# Designing a minibinder against a 4,5-dioxygenase

The surface to be covered, on a 4,5-dioxygenase from Pseudomonadota, consists of a long loop bearing two arginines, neighbouring strand residues, and a helical patch of small and aliphatic side chains. The binder is a helical protein of 75 residues. All structures and changes in binding described here are computational predictions, not experimental observations.

Target sequence: MIPADPARRSGESPAVESWHAHVYFDAATRDAAWALRERIVATFGAAMQMGRFHERPVGPHPRWSYQVAFKPEEFARIATWLALHHDGLDVFLHPNTGDALTDHRDRAIWIGRSHVLDLAVLGG

Starting binder: MRRELRRLLRRAQRLVEDPDFNDDREFEREFARFMRRRGLVEAFERFLEERGYDDEDRYIGLYMFAIRVLRRLLA

Modelled complex:
């Protein structure tokens, strides 16, 4: 790794410390979302950290959701699995770089349909 | 005064980013005190009820309410 160069301000890439994948659902898809949650835990175990099952919008998320947190080295395996196995549920992935607004607004990856986030919550 | 409101807002915004794995009991005590001084406790309880925050997610509701109130005061 070459040390940071001060002249890189406009082109510098931030370090990605982790990723979050948010599985979105609602009352009609609750059981499917829970079943998927169980499959994620069974498949990945300690390679990720599973958040709480929110039956309400929390934070910037416009739907009910739960979070899967993982390190960058797990990204290819986990994102690929979710693309193949999301069972029609929408999944919002974003990196964590220390700039939450930018990470959610500009660096989103969507599996399935995209959604409009409540970015005001993050300073937007 | 506005500097302190901005500080509280930034804290609430960071806490709501990853609420399952972040808590800040000092912020919670500080904002509870803020709400009492400003007569906002009833508004907070209504906010929780209207959005269905249960006891387990009450702290997330506090962060969300804090952001709503502080953004309004700073507008």
């Amino acid at each position: 790794m070459i040390p940071a160069d001060p002249a890189r301000r406009s082109g510098e890439s931030p370090a990605v410390e982790s990723w979050h994948a948010h599985v979105y659902f609602d009352a009609a898809t609750r059981d499917a979302a829970w079943a998927l949650r169980e499959r994620i835990v069974a498949t990945f175990g300690a390679a990720m950290q599973m958040g709480r099952f929110h039956e309400r919008p929390v934070g910037p998320h416009p739907r009910w959701s739960y979070q899967v947190a993982f390190k960058p080295e797990e990204f290819a395996r986990i994102a690929t699995w979710l693309a193949l196995h999301h069972d029609g549920l929408d999944v919002f992935l974003h990196p964590n770089t220390g700039d939450a607004l930018t990470d959610h607004r500009d660096r989103a990856i969507w599996i399935g349909r995209s959604h409009v986030l409540d970015l005001a919550v993050l300073g937007g | 005064m506005r500097r302190e409101l901005r500080r509280l807002l930034r804290r609430a915004q960071r806490l709501v980013e990853d609420p399952d794995f972040n808590d800040d009991r000092e912020f919670e005590r500080e904002f509870a005190r803020f709400m009492r001084r400003r007569g906002l406790v009833e508004a907070f309880e209504r906010f929780l009820e209207e959005r269905g925050y249960d006891d387990e997610d009450r702290y997330i509701g506090l962060y969300m309410f804090a952001i709503r109130v502080l953004r309004r005061l700073l507008a």

At the outset, binder Asp20, Asp54, Glu56 and Asp57 form salt bridges with the target's loop arginines, Arg52 and Arg56. Binder Asp18 reaches the strands, while Val16, Met64 and Ile67 gather around target Val121. Each variant is built on the best design so far and compared with it.

## The arginine loop and the helical patch

The first variant combines Q13Y in helix 1 with D20N in the following loop, and it scores far below the starting design. Binder Gln13 only grazes the helical patch, whereas Asp20 has a salt bridge to target Arg52 and hydrogen bonds to its backbone and to target His54. The variant cannot be placed reliably on the target. Either the lost charge or the added bulk could be responsible.

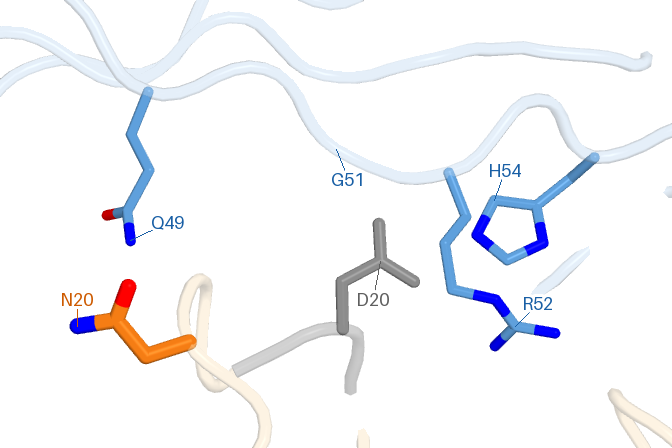
D20N overlaid on the earlier pose near target Arg52 and His54, with the old side chain gray, the new one orange and target residues blue. Throughout, dashed lines are the polar contacts of just the one model drawn; the text follows the consensus of the predictions, so the two can differ.

Swapping R51E in helix 3 together with R71Q in helix 4 is predicted to be beneficial. Binder Arg51 hardly meets target Arg56, but Glu51 makes a backbone hydrogen bond to it, plausibly helped by the removal of like-charge repulsion. Binder Gln71 keeps the hydrogen bond to the backbone of target Ala120, though not the packing. Elsewhere, binder Gln13 gains a hydrogen bond to the backbone of target Val121, while Asp20 and Asp54 lose their salt bridges. Both swaps are carried forward.

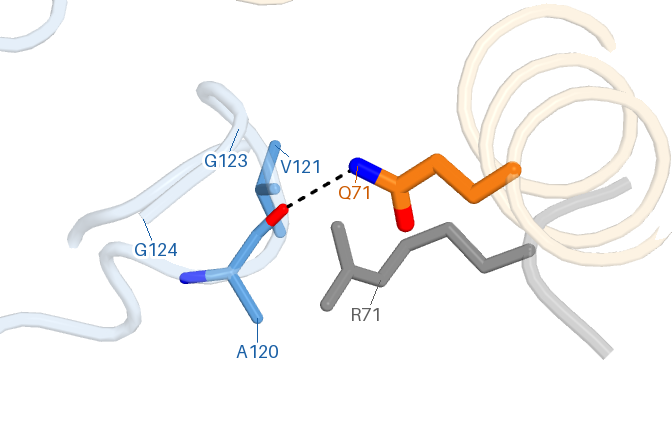
R71Q beside target Ala120, Val121, Gly123 and Gly124.

## The strands and the arginine loop

With the loop swaps D18Y and Y53F, the modelled interaction gets much weaker. Binder Tyr18 still lies against target His20, but hydrogen-bonds to target Asn96 instead of Gln67. Binder Phe53 rests on target Arg56 as the tyrosine did. The contacts point toward position 18, although the missing hydroxyl at 53 may also matter.

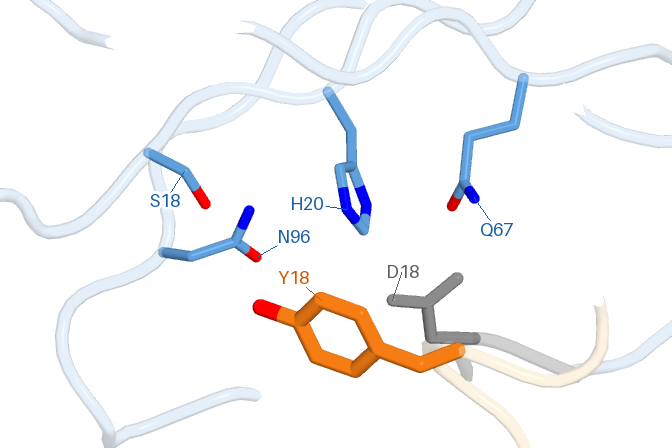
D18Y among target Ser18, His20, Gln67 and Asn96.

The pair R10Y and E51Q is inferior by the score. Binder position 10, in helix 1, has no lasting contact with either side chain. Gln51 loses the backbone hydrogen bond to target Arg56, which suggests that a negative charge helps hold this part of helix 3 near the arginine.

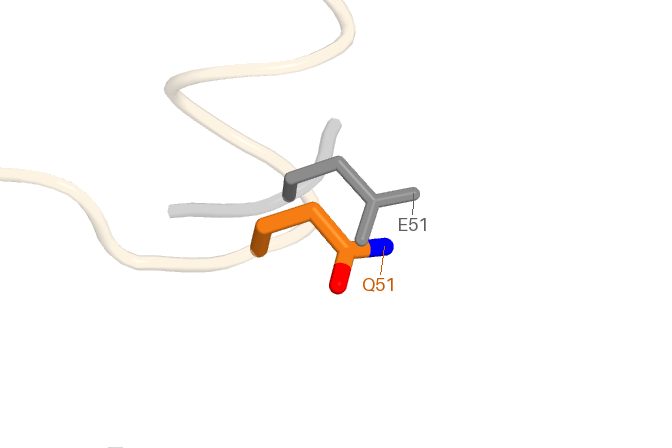
E51Q, with no target residue near enough to draw.

Combining E17D in helix 1 with Y59H in helix 4 is expected to hurt. Binder Asp17 hydrogen-bonds to target His104, where the glutamate packed. Binder His59 only brushes target Arg52, losing the tyrosine's hydrogen bond, perhaps because the smaller ring cannot reach as far.

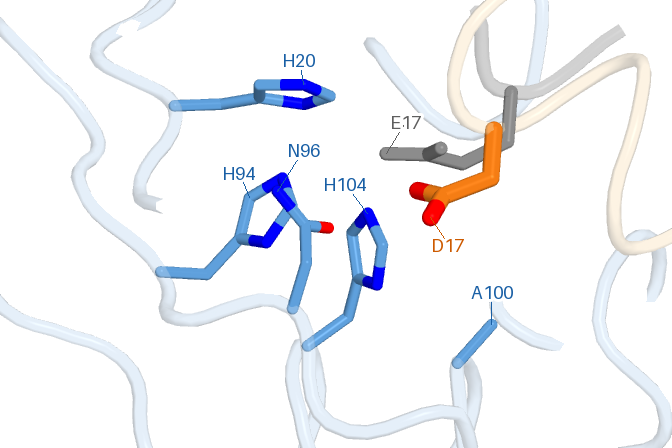
E17D near target His20, His94, Asn96, Ala100 and His104.

A variant carrying the loop swaps Y53I and E56R scores far below the best design so far. Binder Ile53 maintains the packing against target Arg56. At binder position 56, however, a salt bridge to target Arg52 gives way to two positive charges close together. Their repulsion probably outweighs the new packing and backbone hydrogen bond, though losing the ring at 53 may contribute.

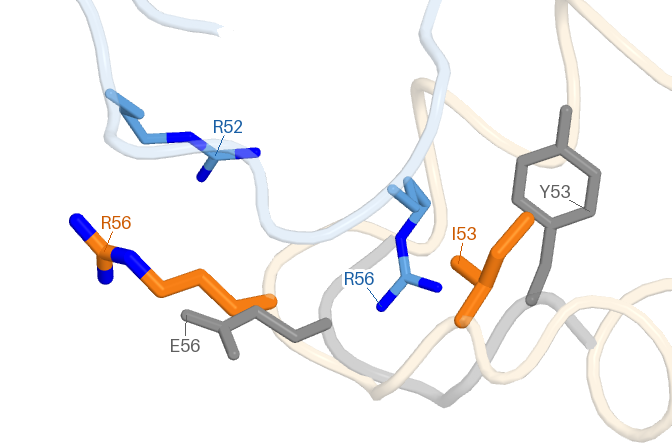
E56R and Y53I with target Arg52 and Arg56.

## Helices 1 and 4 of the binder

Together, Q13W and M64L are predicted to be strongly deleterious. Beforehand, binder Gln13 hydrogen-bonds to the backbone of target Val121 and leans on Leu122, while binder Met64 also touches Val121. Afterwards there is no dependable model of the complex. Tryptophan may be too large for this spot, or branched leucine may fit less well than flexible methionine.

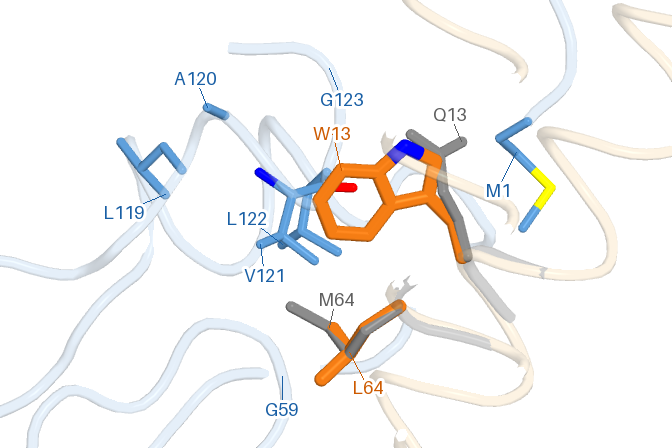
Q13W and M64L overlaid on the earlier pose, near target Gly59, Ala120, Val121 and Leu122.

The variant with L15F and V69E scores above the best design so far. Neither position holds a steady contact with the target before or after, so direct contacts do not explain the gain. The helices may settle differently: binder Glu17 moves from target His104 to Ala100, and binder Met64 gains contact with target Gly59. Both swaps are kept.

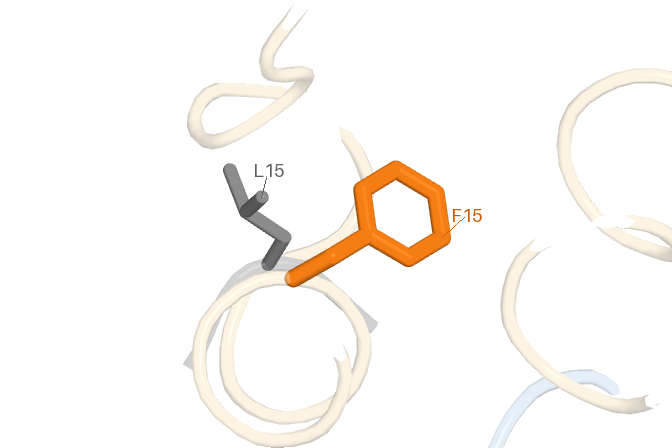
L15F, with no target residue close enough to show.

When Q13I is paired with the loop swap D55G, the modelled interaction becomes much weaker. Binder Ile13 lies against target Leu122, but its hydrocarbon side chain cannot replace the glutamine's hydrogen bond to the Val121 backbone. Binder position 55 has no stable contact in either form, although glycine could loosen the acidic loop around it.

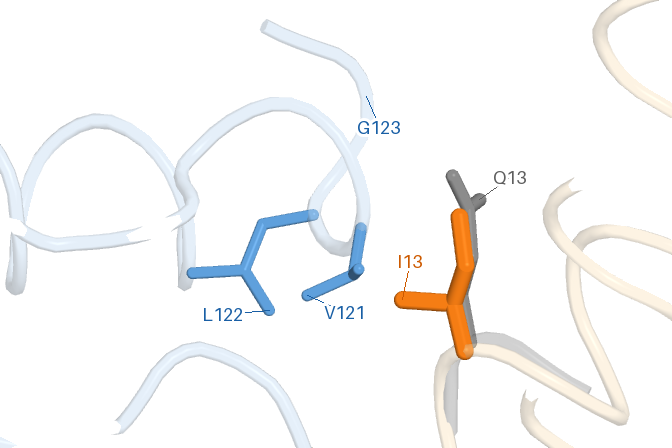
Q13I beside target Val121, Leu122 and Gly123.

## The binder's loops and their neighbours

D18Y returns alongside E51R, and the variant is far inferior by the score. Binder Tyr18 packs against target His20 and Asn96 and again lacks the aspartate's hydrogen bond to Gln67. Binder Arg51 gives up the backbone hydrogen bond to target Arg56. Both losses echo earlier variants and may each matter, despite a new salt bridge from binder Asp57 to that arginine.

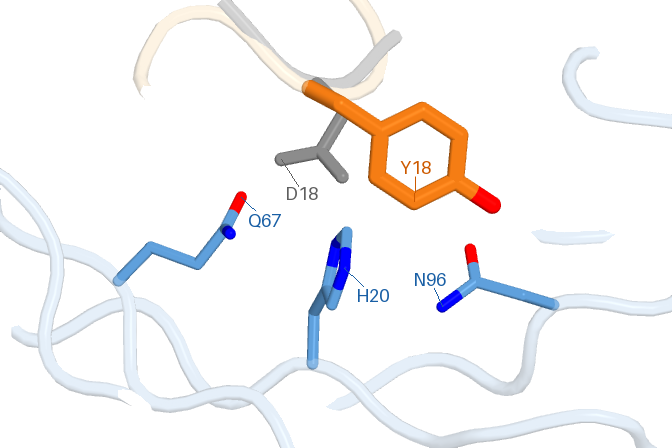
D18Y with target His20, Gln67 and Asn96.

The swaps D20V and Y53D are expected to hurt greatly. In the best design so far, binder Asp20 engages target Gly51, Arg52 and His54 through packing, hydrogen bonds and a salt bridge, and binder Tyr53 lies against target Arg56. The variant's placement is too uncertain to read contacts from. Valine cannot supply those polar side-chain bonds and aspartate lacks a broad ring, so either swap could be costly.

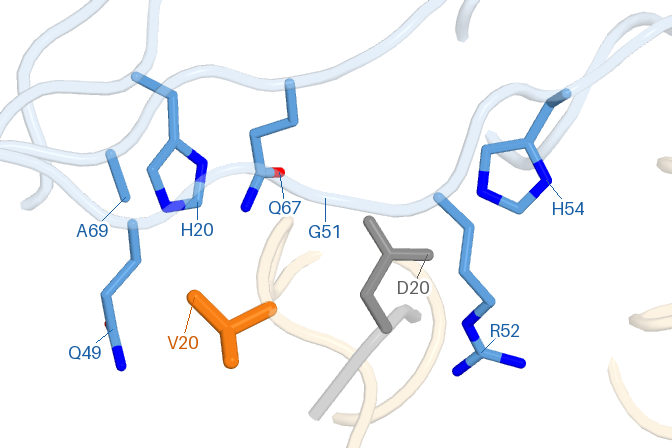
D20V overlaid on the earlier pose, near target Gly51, Arg52 and His54.

With P19S and Y59M, the design scores far below its parent. Binder Pro19 sits on target Val58 and makes a backbone hydrogen bond to Arg52, while binder Tyr59 both packs against and hydrogen-bonds to that arginine. Neither replacement keeps a lasting contact. Proline's rigidity may shape the loop, and methionine, like histidine earlier, lacks the tyrosine hydroxyl.

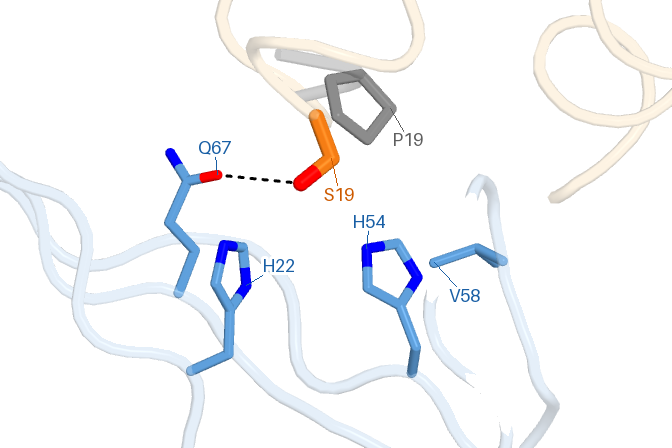
P19S near target His22, His54, Val58 and Gln67.

F21M combined with I67A is predicted to be deleterious. Binder Met21 preserves the packing on target Gln49, but Ala67, in helix 4, scarcely reaches target Val121, which the isoleucine covered. Binder Gln13 also loses its hydrogen bond there. A looser fit at the helical patch is a plausible cause, even though binder Val16 now touches Val121 and binder Arg68 pairs with target Asp118.

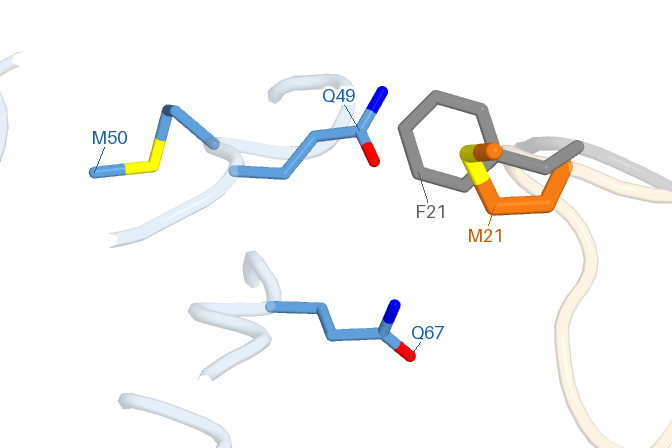
F21M beside target Gln49, Met50 and Gln67.

The modelled interaction weakens sharply with E17Q and D57I. Binder position 17 still touches target Ala100, and position 57 still touches target Arg56, so the contacts leave the result unexplained. Both swaps remove a negative charge, which could reduce longer-range attraction to the target's arginines.

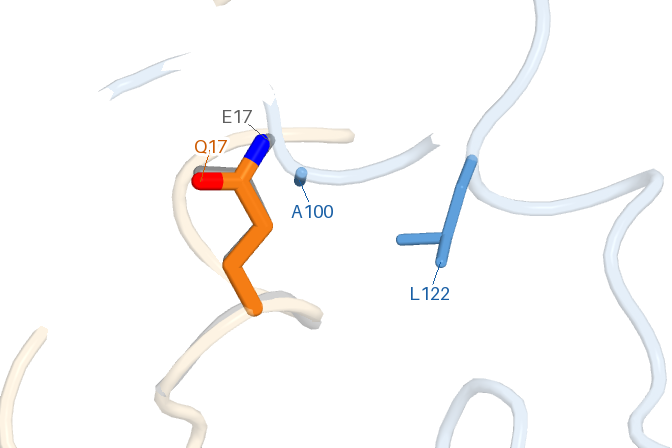
E17Q with target Ala100 and Leu122.

A variant with Q13E and D57A is far inferior by the score. Binder Glu13 loses the hydrogen bond to the backbone of target Val121, perhaps because a carboxylate cannot donate one as an amide can. Binder Ala57 stays against target Arg56 but no longer offers an opposite charge. The two effects cannot be separated here.

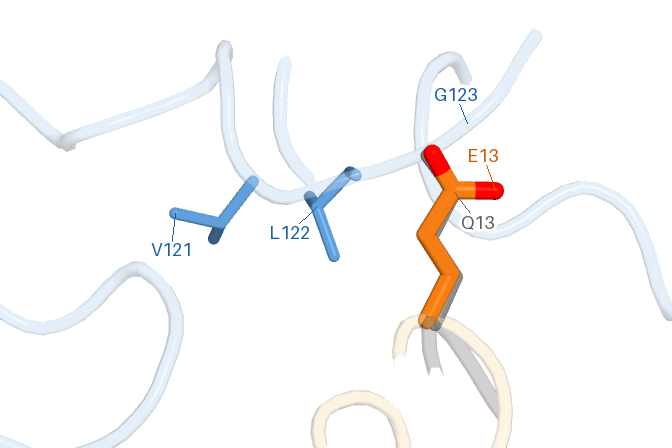
Q13E near target Val121, Leu122 and Gly123.

Introducing F21L and E51Y is expected to hurt. Binder Leu21 makes only glancing contact with target Gln49, where phenylalanine packed. Binder Tyr51 loses the backbone hydrogen bond to target Arg56, although binder Asp57 gains a salt bridge there. Among the residues tried at 51, only glutamate supports that backbone bond.

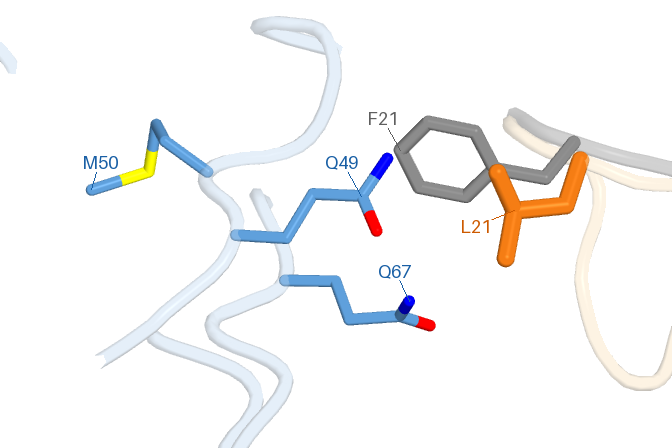
F21L beside target Gln49, Met50 and Gln67.

## Outside the contact surface

E28K in helix 2, together with A75R at the binder's C terminus, is superior by the score. Neither position has a steady target contact before or after. Binder Glu56 gains a salt bridge to target Arg52, so the benefit may be indirect, but the contacts do not show how either swap produces it. Both are retained.

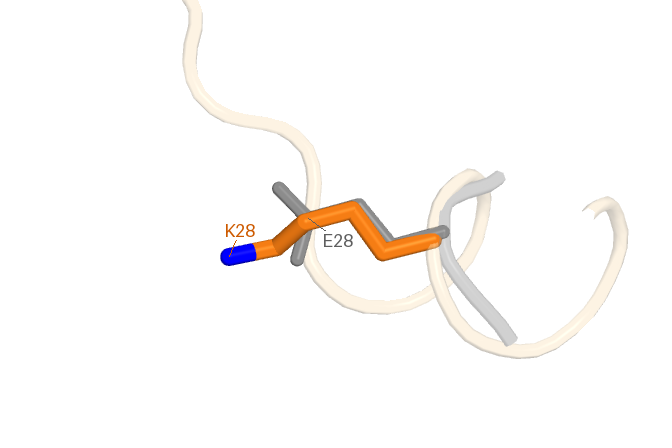
E28K, with no target residue within drawing range.

## What this target wants from a binder

The best design overall carries L15F, E28K, R51E, V69E, R71Q and A75R. It scores far above the starting design, and its interface is predicted with confidence.

Final binder: MRRELRRLLRRAQRFVEDPDFNDDREFKREFARFMRRRGLVEAFERFLEEEGYDDEDRYIGLYMFAIRELQRLLR

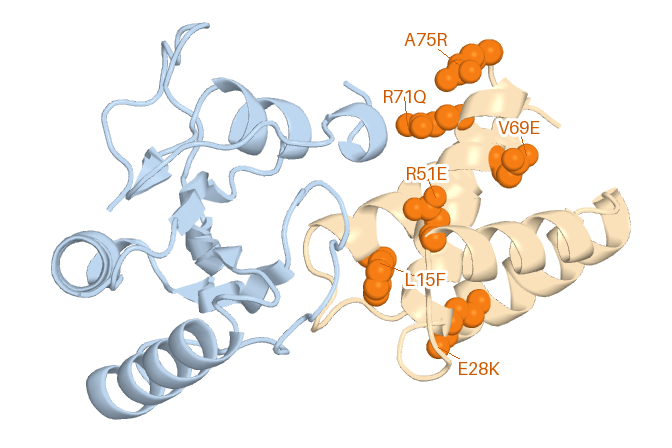
The whole final complex, with the target pale blue, the binder pale orange and side chains that differ from the start as orange spheres.

Because the swaps come in pairs, preferences at single positions are inferences. Facing the target's arginine loop, the predictions favor an acidic binder surface of Asp20, Glu51, Glu56 and Asp57, supported by tyrosines at 53 and 59. Binder Val16, Pro19, Phe21, Ile60 and Met64 supply nonpolar packing along the same loop. At the strands, they favor a short, polar Asp18 that hydrogen-bonds to target Gln67. At the helical patch, they favor binder Gln13 and Gln71 as hydrogen-bond partners for the target backbone, with Ile67 large enough to reach target Val121.

The predictions argue against removing those acids, placing positive charges directly opposite the arginines, putting a bulky ring at binder position 18, or replacing Gln13 or Tyr59. They leave more room for change at positions away from the target, provided this network of charge pairs, hydrogen bonds and close packing stays in place.